# Redesigning a Nanobody Against a Bacterial BrnT Family Toxin

The target is a BrnT family toxin from bacteria.

Target sequence: MEIFEGIDGFQWDVSNIEKNHLKHDVLSSECEEIFFNNPLLVFEDIKHSHHEARYYVLGKTNNNRSLFVVFAVRNKLIRVISARDMSKKERSIYETEAKKNTDV

Starting nanobody, numbered sequentially from its first residue: QVQLVESGGGLVQAGGSLRLSCAASGSVSSINNMGWYRQAPGKQRDFLAVIKKIGLKAYADSVKGRFTISRDNAKNTAYLQMNSLKVEDTAVYYCAASTRGGGIADYWGQGTQVTVSS

Modelled complex:
Amino acid sequence: MEIFEGIDGFQWDVSNIEKNHLKHDVLSSECEEIFFNNPLLVFEDIKHSHHEARYYVLGKTNNNRSLFVVFAVRNKLIRVISARDMSKKERSIYETEAKKNTDV
Amino acid sequence: QVQLVESGGGLVQAGGSLRLSCAASGSVSSINNMGWYRQAPGKQRDFLAVIKKIGLKAYADSVKGRFTISRDNAKNTAYLQMNSLKVEDTAVYYCAASTRGGGIADYWGQGTQVTVSS
Repeated sequence: MEIFEGIDGFQWDVSNIEKNHLKHDVLSSECEEIFFNNPLLVFEDIKHSHHEARYYVLGKTNNNRSLFVVFAVRNKLIRVISARDMSKKERSIYETEAKKNTDV
Repeated sequence: QVQLVESGGGLVQAGGSLRLSCAASGSVSSINNMGWYRQAPGKQRDFLAVIKKIGLKAYADSVKGRFTISRDNAKNTAYLQMNSLKVEDTAVYYCAASTRGGGIADYWGQGTQVTVSS
């Protein structure tokens, strides 16, 4: 997955650091963790990518919490736009795709 | 198999700086993430920082702004620059590495002691 090439880290400010914590009980640290755990399923959000490429991801925190995260890349940093637990449908997609990466 | 060896630990006065190194050897082409953790006596091992081969990095909130992770892929070495050290940073510091198909940390170093005196 080449979308992370040239990206140095994460951008957090007052407008996004607490909103996902207050709204969905998701910490900024949990959002960052999913980018370092496998598998990570990445999709381009074509409907919202007119002026700025947007992506959504399905991934796992270090404590195995299943998250849905929307982000954009700004100035070589990942800016999380929203984060929440996966829906039932999203968990089903994630589990199906995770099995394709397991040798059995 | 991968071996990790930490160096650069020691005694430092509060407010000071140290730079840790972690040299990887063995099957190093399989390494994707390299990271740093620490463990004080009687405490759980705490995550500090992680860096992907392609350069994306993340930090624990407790060290953001004070610690910087980097890596030199040609040398298969990760670094942790620690500035503005506090007595609370006293711990054994461990390097960790993971592969794309592995878990959070597939390989661990033996650790290096960092002691911050007031």

Every structure and outcome below was computed, not measured: each effect came from comparing how a structure prediction model scored the interfaces.

## Round 1: leucine 56 to valine

The first replacement was leucine 56 to valine, in the second binding loop, CDR2. Leu56 lay against the target's Gly9, Phe10, Phe36 and Ile78, and its backbone paired with that of the target's Ile7.

In this model, leucine 56 to valine appeared to leave the binder far worse at binding the target, so the starting design remained the best design so far. The model gave no reliable placement for Val56, so its contacts cannot be described. Valine is also hydrophobic but smaller, and probably filled the space among the target's aromatic residues less well.

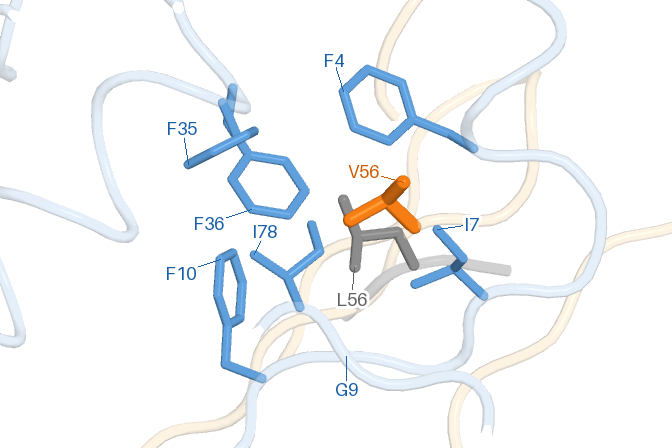
Leucine 56 to valine, with the old side chain in gray, the new one in orange and target residues, including Phe10, Phe36 and Ile78, in blue. In every panel, a dashed line is a polar contact in that particular model; the text goes by what most predictions agree on, which may be fewer bonds.

## Round 2: lysine 52 to tyrosine and leucine 56 to arginine

Two CDR2 replacements were made together: lysine 52 to tyrosine and leucine 56 to arginine. The side chain of Lys52 hydrogen-bonded to the backbone of the target's Phe35 and lay against Phe36. Leu56 sat in the hydrophobic contacts described in Round 1.

For this double variant, predicted affinity for the target fell far below that of the best design so far, which was kept. Neither new residue could be placed with confidence. Arginine 56 would have put a charge where the target offers mostly hydrophobic surface, a likely problem, but the pair does not show how much each replacement contributed.

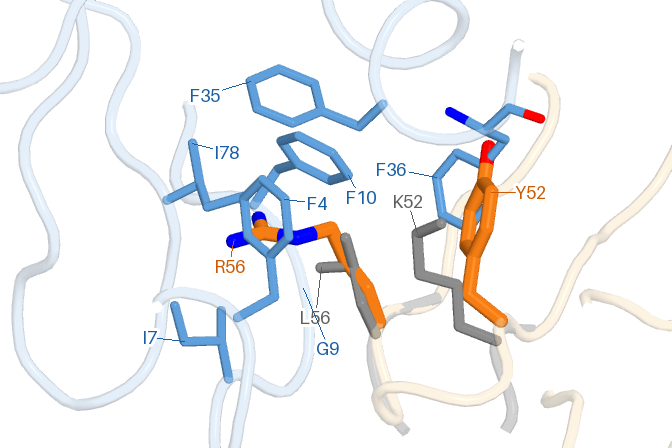
Lysine 52 to tyrosine and leucine 56 to arginine, laid onto the earlier design's pose, near the target's Phe35, Phe36 and Ile78.

## Round 3: isoleucine 54 to serine and lysine 57 to arginine

The next pair, also in CDR2, was isoleucine 54 to serine and lysine 57 to arginine. Ile54 rested on the target's Phe4. Lys57 paired backbone to backbone with the target's Asp8, and its side chain also hydrogen-bonded to the Asp8 backbone.

In the double variant, the binder's predicted hold on the target was stronger, and both replacements were carried forward. Ser54 still met Phe4, and Arg57 kept the backbone pairing but not the side-chain hydrogen bond. The binder's Lys52 gained contact with Phe4. The smaller serine may have made room for that, though the two replacements were not separated here.

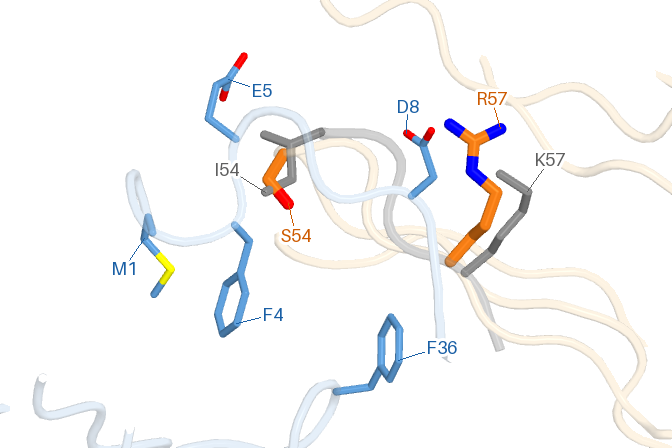
Isoleucine 54 to serine and lysine 57 to arginine, beside the target's Phe4, Glu5 and Asp8.

## Round 4: valine 50 to glutamate and arginine 57 to isoleucine

Working from the improved design, this round combined valine 50 to glutamate with arginine 57 to isoleucine. Val50, at the start of CDR2, lay against the target's Phe36. Arg57 held its backbone pairing with the target's Asp8.

With both replacements, the binder was predicted to rank far below the best design so far, which did not change. The model found no dependable position for either residue. Glutamate is charged and poorly suited to an aromatic neighbor such as Phe36, so it may have done harm, but the blame cannot be divided between the two.

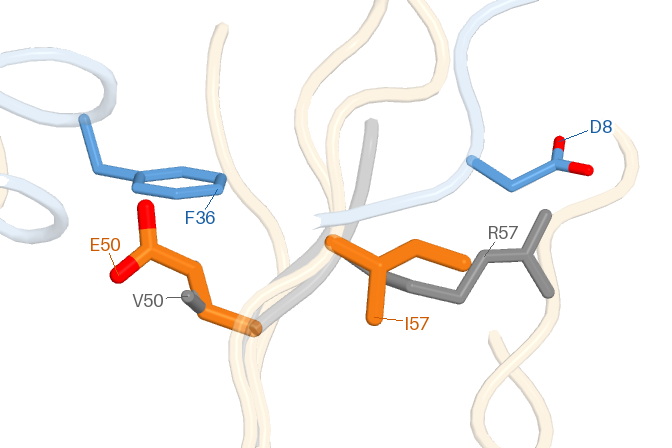
Valine 50 to glutamate and arginine 57 to isoleucine, laid onto the earlier design's pose, near the target's Asp8 and Phe36.

## Round 5: arginine 57 to threonine and arginine 100 to glycine

Here arginine 57 to threonine was paired with arginine 100 to glycine. Arg57 paired with the target's Asp8 through its backbone. Arg100, in the third binding loop, CDR3, made only slight contact with the target's Asn38.

With this pair, the binder was predicted to grip the target about the same, and the best design so far was retained. Thr57 kept the backbone pairing and added a side-chain hydrogen bond to the Asp8 backbone. Gly100 formed backbone hydrogen bonds with Asn38. Against these gains, the binder's Leu56 lost its contact with the target's Phe4, which may be why the result came out level.

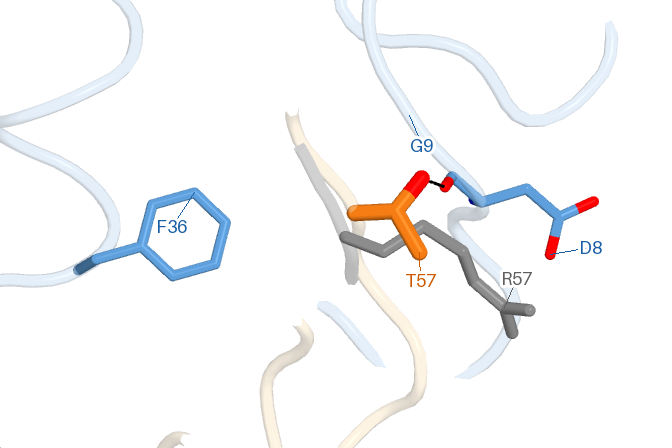
Arginine 57 to threonine, beside the target's Asp8, Gly9 and Phe36.

## Round 6: serine 54 to threonine and arginine 57 to glycine

This round changed serine 54 to threonine and arginine 57 to glycine. Ser54 touched the target's Phe4, and Arg57 paired with the backbone of the target's Asp8.

In this model, the two replacements appeared to leave the binder far worse at binding the target, and neither was kept. Thr54 reached both Phe4 and Glu5 of the target, but Gly57 lost the pairing with Asp8 and made only faint contacts with Gly9, Phe10 and Phe36. Leu56 also lost its backbone pairing with the target's Ile7. Glycine, having no side chain, may have held this stretch less firmly, though threonine 54 could have contributed too.

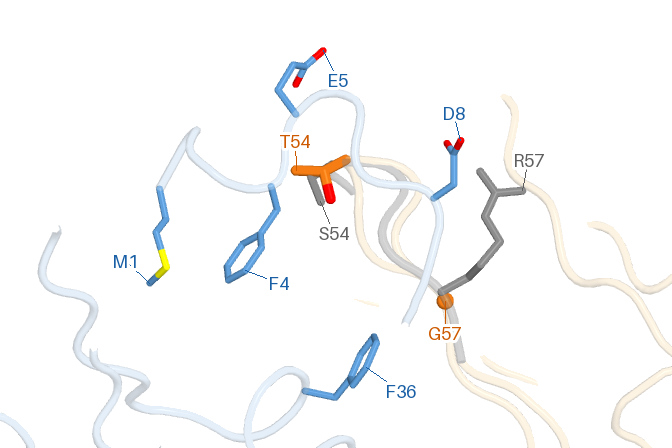
Serine 54 to threonine and arginine 57 to glycine, near the target's Phe4, Glu5 and Asp8.

## Round 7: serine 54 to tyrosine and leucine 56 to valine

Serine 54 to tyrosine was tried together with leucine 56 to valine. Ser54 met the target's Phe4. In the best design so far, Leu56 touched the target's Phe4, Gly9, Phe10, Phe35, Phe36 and Ile78, besides pairing with the backbone of Ile7.

For this double variant, affinity was predicted to fall far below that of the best design so far, which stood. No trustworthy pose emerged for either residue. Tyrosine is much larger than serine and may not have fitted, while valine 56 had already fared badly alone in Round 1. The round does not isolate the effect of the tyrosine.

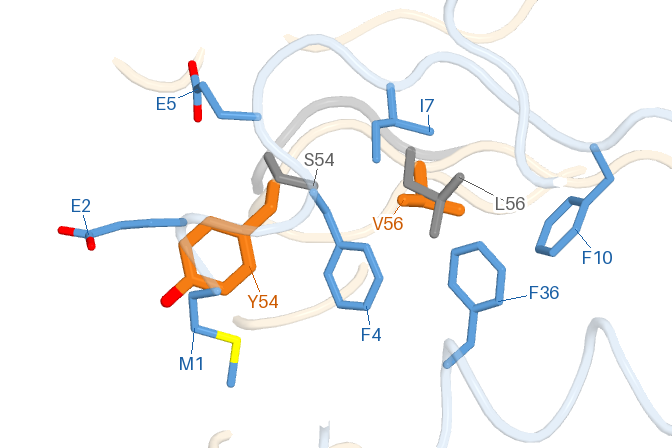
Serine 54 to tyrosine and leucine 56 to valine, laid onto the earlier design's pose, near the target's Phe4, Ile7 and Phe36.

## Round 8: serine 54 to asparagine

A single replacement followed: serine 54 to asparagine. Ser54 had its contact with the target's Phe4 and no other direct one.

In the asparagine 54 variant, the binder's predicted hold on the target was far weaker, and serine stayed. Asn54 had no settled place in the model, so the contacts do not explain so large a drop. Asparagine is polar like serine but bulkier, which hints that size matters here.

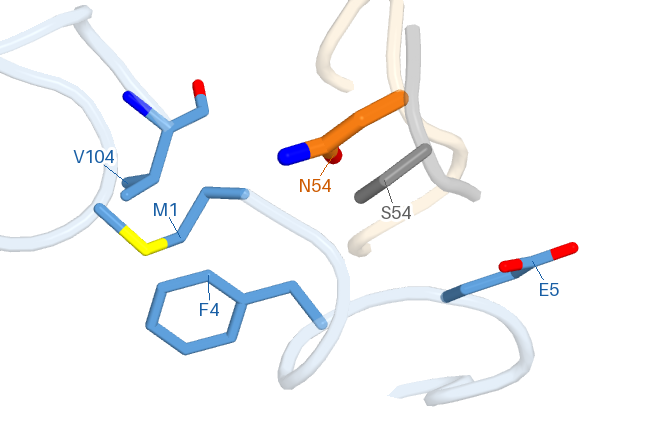
Serine 54 to asparagine, with the target's Phe4 and Glu5 among the residues drawn.

## Round 9: isoleucine 104 to leucine

Attention moved to CDR3 with isoleucine 104 to leucine. Ile104 lay against the target's Asn62.

With leucine 104, the binder was predicted to rank alongside the best design so far, and isoleucine was retained. Leu104 made the same contact with Asn62. The two side chains are alike in size and hydrophobicity, which probably explains the even result.

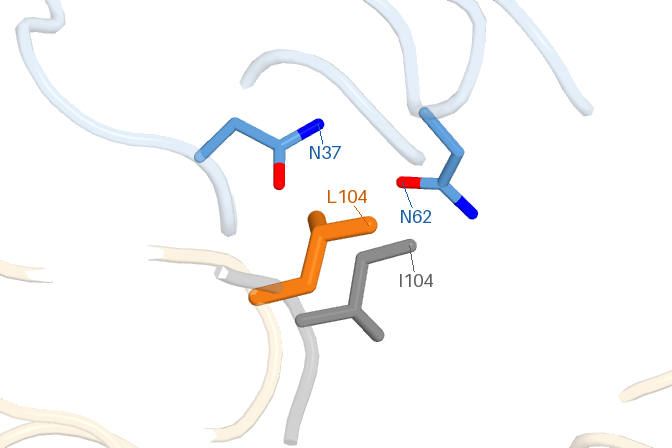
Isoleucine 104 to leucine, beside the target's Asn37 and Asn62.

## Round 10: lysine 52 to methionine

Back in CDR2, lysine 52 was replaced with methionine. Lys52 touched the target's Phe4 and Phe36, and its side chain hydrogen-bonded to the backbone of Phe35.

With methionine 52, the binder was predicted to grip the target far worse, so lysine was kept. The model could not place Met52 reliably. Methionine is similarly long but uncharged, and it probably could not replace lysine's hydrogen bond.

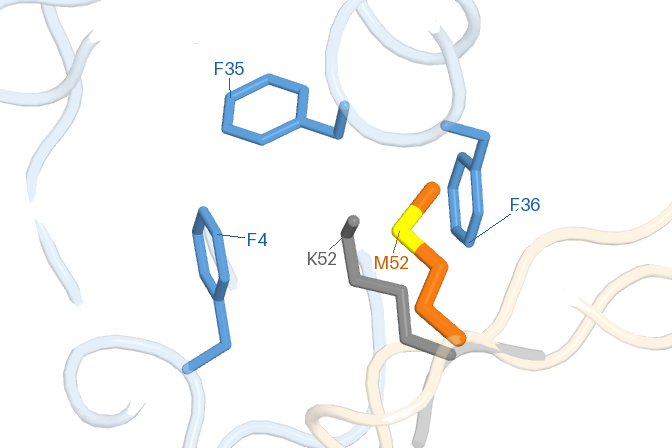
Lysine 52 to methionine, laid onto the earlier design's pose, near the target's Phe4, Phe35 and Phe36.

## Round 11: isoleucine 51 to asparagine

The neighboring residue was changed next: isoleucine 51 to asparagine. Ile51 only grazed the target's Phe36.

In this model, isoleucine 51 to asparagine appeared to leave the binder worse at binding the target, and the best design so far was unchanged. Asn51 made no lasting contact with the target, and the binder's Leu56 lost its contact with the target's Phe4. A polar side chain was probably a poor substitute for a hydrophobic one in this part of CDR2.

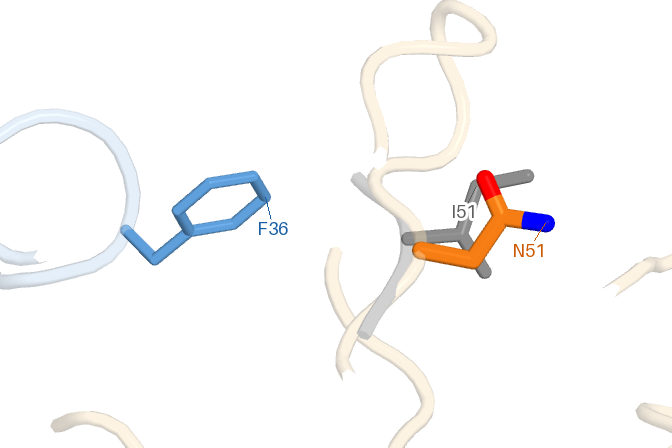
Isoleucine 51 to asparagine, near the target's Phe36.

## Round 12: alanine 58 to glycine

This replacement, alanine 58 to glycine, removed a single methyl group at the end of CDR2. Ala58 rested against the target's Phe10, Glu32 and Phe36.

For the glycine 58 variant, predicted affinity fell relative to the best design so far, and alanine remained. Gly58 stayed near the same three target residues, but its contacts were much fainter. The likely reason is simply the lost methyl group, which had supplied hydrophobic contact.

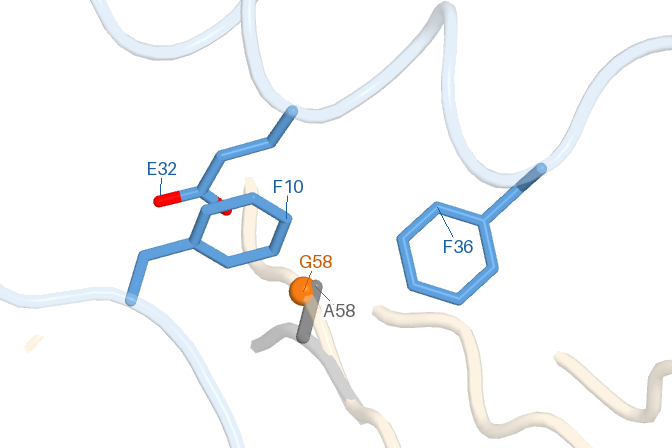
Alanine 58 to glycine, beside the target's Phe10, Glu32 and Phe36.

## Round 13: arginine 57 to threonine

Arginine 57 to threonine, seen in Round 5 beside a glycine at position 100, was now tried alone. Arg57 paired with the backbone of the target's Asp8.

In the threonine 57 variant, the binder's predicted hold on the target was far weaker, and arginine stayed. No firm placement was found for Thr57. Threonine lacks arginine's positive charge, which may have suited the acidic Asp8. Yet the same replacement came out level alongside glycine 100, and the contacts do not explain that difference.

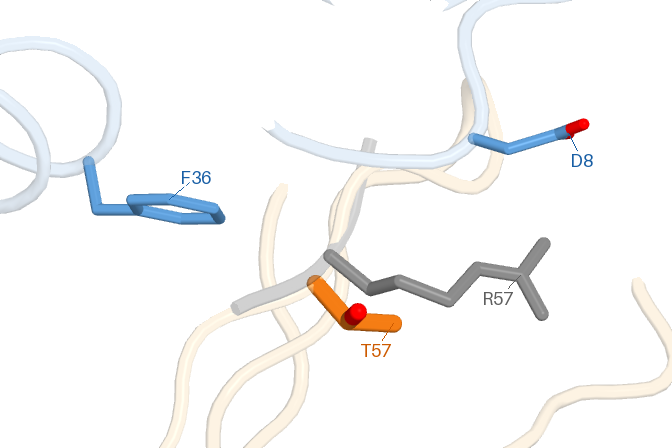
Arginine 57 to threonine, near the target's Asp8 and Phe36.

## Round 14: serine 54 to arginine

Serine 54 was next replaced with arginine, a long, positively charged residue. Ser54 still had its contact with the target's Phe4.

With arginine 54, the binder was predicted to rank below the best design so far, so serine was kept. Arg54 formed a salt bridge with the target's Glu5, but its contact with Phe4 was gone, and the binder's Lys52 and Leu56 lost theirs as well. The new charge pairing probably did not make up for the lost contacts around Phe4.

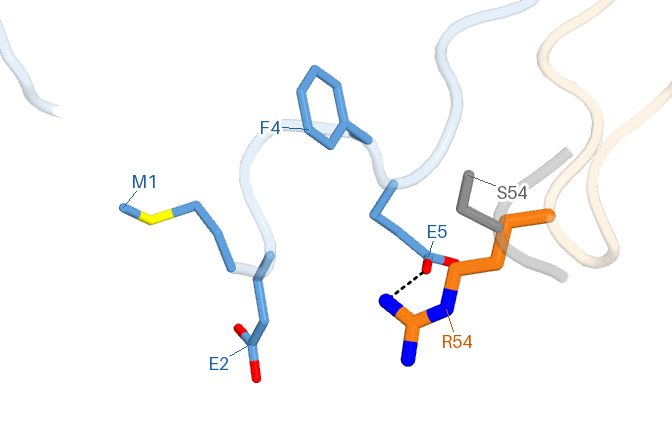
Serine 54 to arginine, near the target's Glu2, Phe4 and Glu5.

## Round 15: lysine 52 to arginine

One positively charged residue took the place of another in lysine 52 to arginine. Lys52 touched the target's Phe4 and Phe36, and its side chain hydrogen-bonded to the Phe35 backbone.

With arginine 52, the binder was predicted to grip the target better, and the replacement was carried forward. Arg52 kept all of lysine's contacts and added a salt bridge with the target's Glu2. That attraction between opposite charges is the likely source of the gain.

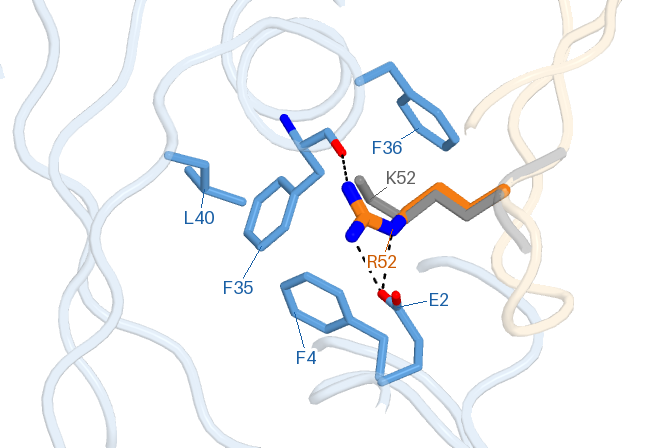
Lysine 52 to arginine, near the target's Glu2, Phe4, Phe35 and Phe36.

## Round 16: glycine 101 to threonine and glycine 102 to isoleucine

With arginine 52 now in place, two neighboring CDR3 glycines were replaced: glycine 101 to threonine and glycine 102 to isoleucine. Both glycines made only light contact with the target's Asn38.

In this model, the pair appeared to leave the binder far worse at binding the target, and both glycines were kept. Thr101 brushed the target's Asn37 and Asn38, and Ile102 lay against Lys60. The binder's Asn33 gained contact with the target's Phe36, but Ile104 lost its contact with Asn62. The added bulk may have shifted the loop, though the two replacements were not tested apart.

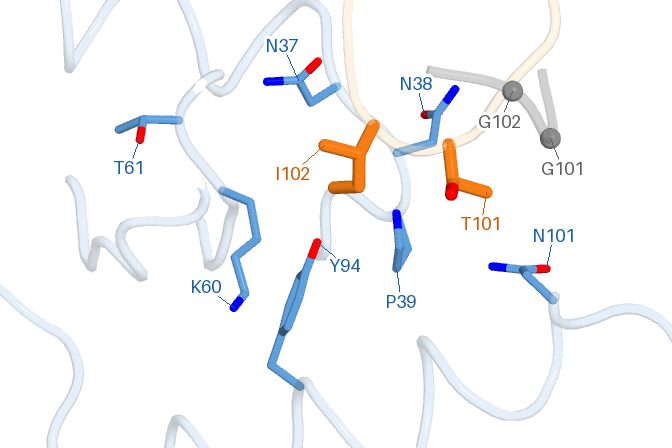
Glycine 101 to threonine and glycine 102 to isoleucine, with the old binder laid onto the new pose, near the target's Asn37, Asn38 and Lys60.

## Round 17: arginine 57 to methionine

Position 57 was revisited with arginine 57 to methionine. In the best design so far, Arg57 paired with the backbone of the target's Asp8 and also hydrogen-bonded to that backbone through its side chain.

For the methionine 57 variant, predicted affinity fell relative to the best design so far, and arginine remained. Met57 kept the backbone pairing and lay against Asp8, but the side-chain hydrogen bond was gone. Uncharged and hydrophobic, methionine was probably a weaker partner for an acidic residue.

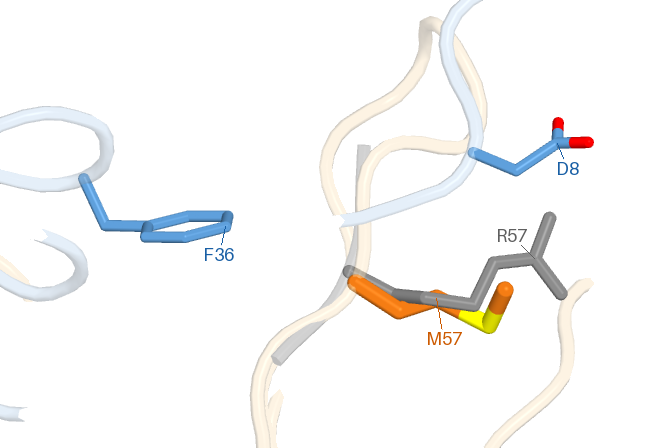
Arginine 57 to methionine, beside the target's Asp8 and Phe36.

## Round 18: threonine 99 to arginine and glycine 102 to isoleucine

Another CDR3 pair joined threonine 99 to arginine with glycine 102 to isoleucine. The backbone of Thr99 hydrogen-bonded to the target's Asn38, which Gly102 touched lightly.

In the double variant, the binder's predicted hold on the target was weaker, and neither replacement was kept. Arg99 had no lasting contact with the target, while Ile102 made faint ones with Asn37 and Asn38. Losing the hydrogen bond to Asn38 probably mattered, but the cause cannot be assigned to one replacement.

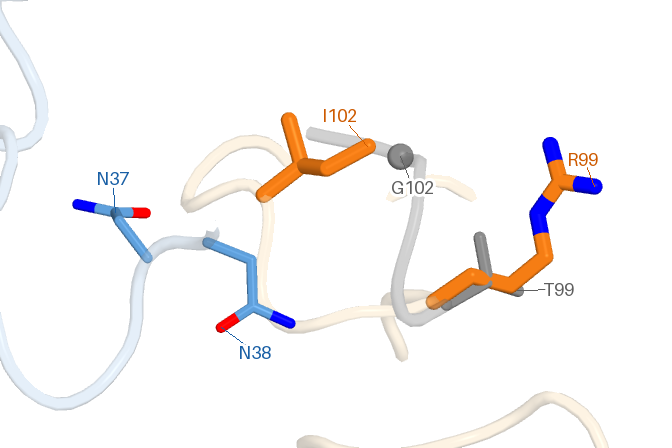
Threonine 99 to arginine and glycine 102 to isoleucine, with the old binder laid onto the new pose, near the target's Asn37 and Asn38.

## The best design overall

The best design overall was the one from Round 15. It differs from the starting nanobody by isoleucine 54 to serine, lysine 57 to arginine and lysine 52 to arginine. It was predicted to bind far better than the start, with moderate confidence in its modelled interface.

Final nanobody sequence: QVQLVESGGGLVQAGGSLRLSCAASGSVSSINNMGWYRQAPGKQRDFLAVIRKSGLRAYADSVKGRFTISRDNAKNTAYLQMNSLKVEDTAVYYCAASTRGGGIADYWGQGTQVTVSS

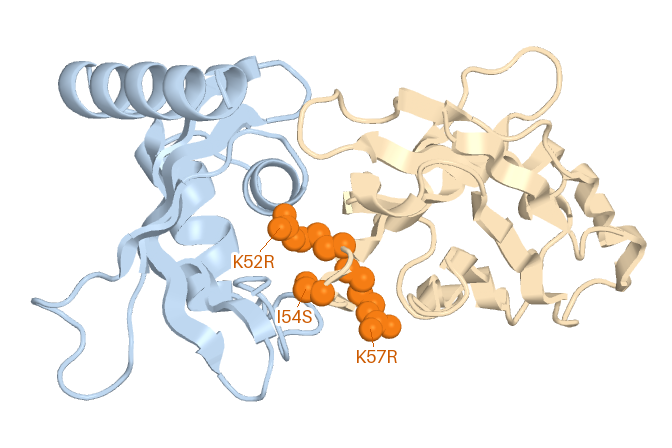
The whole final complex, with the target in pale blue, the binder in pale orange and the side chains that differ from the start as orange spheres.

## What this target wants from a binder

The predictions favor a binder whose CDR2 carries most of the interface. Its center is position 56, where leucine meets a hydrophobic patch of the target that includes Phe4, Phe10, Phe36 and Ile78. Even valine was predicted to be costly there, and arginine failed as part of a pair. Alanine 58 is favored over glycine, while larger residues there were not tried. A hydrophobic residue is also favored at position 51. Valine 50 touches Phe36, but its one replacement, glutamate, was tested only in a pair.

Around this patch, the predictions favor positive charge in particular places. Position 52 wants a long, charged side chain that can reach the Phe35 backbone, and arginine is preferred over lysine because it can also meet Glu2. Position 57 favors arginine beside Asp8: methionine and threonine each looked worse alone, although threonine came out level alongside glycine 100. Charge is not welcome everywhere. At position 54, arginine gained a salt bridge and still looked worse than serine. Small serine is the best choice seen there, though its advantage over isoleucine was never separated from the change at position 57.

CDR3 plays a supporting part, mainly through backbone hydrogen bonds to Asn38. Isoleucine and leucine appear interchangeable at position 104. The predictions advise against isoleucine at position 102 in the combinations tried, but do not settle whether it, threonine 101 or arginine 99 did the harm. Overall, they favor keeping leucine 56 well buried, placing arginine at positions 52 and 57, and avoiding bulk at position 54.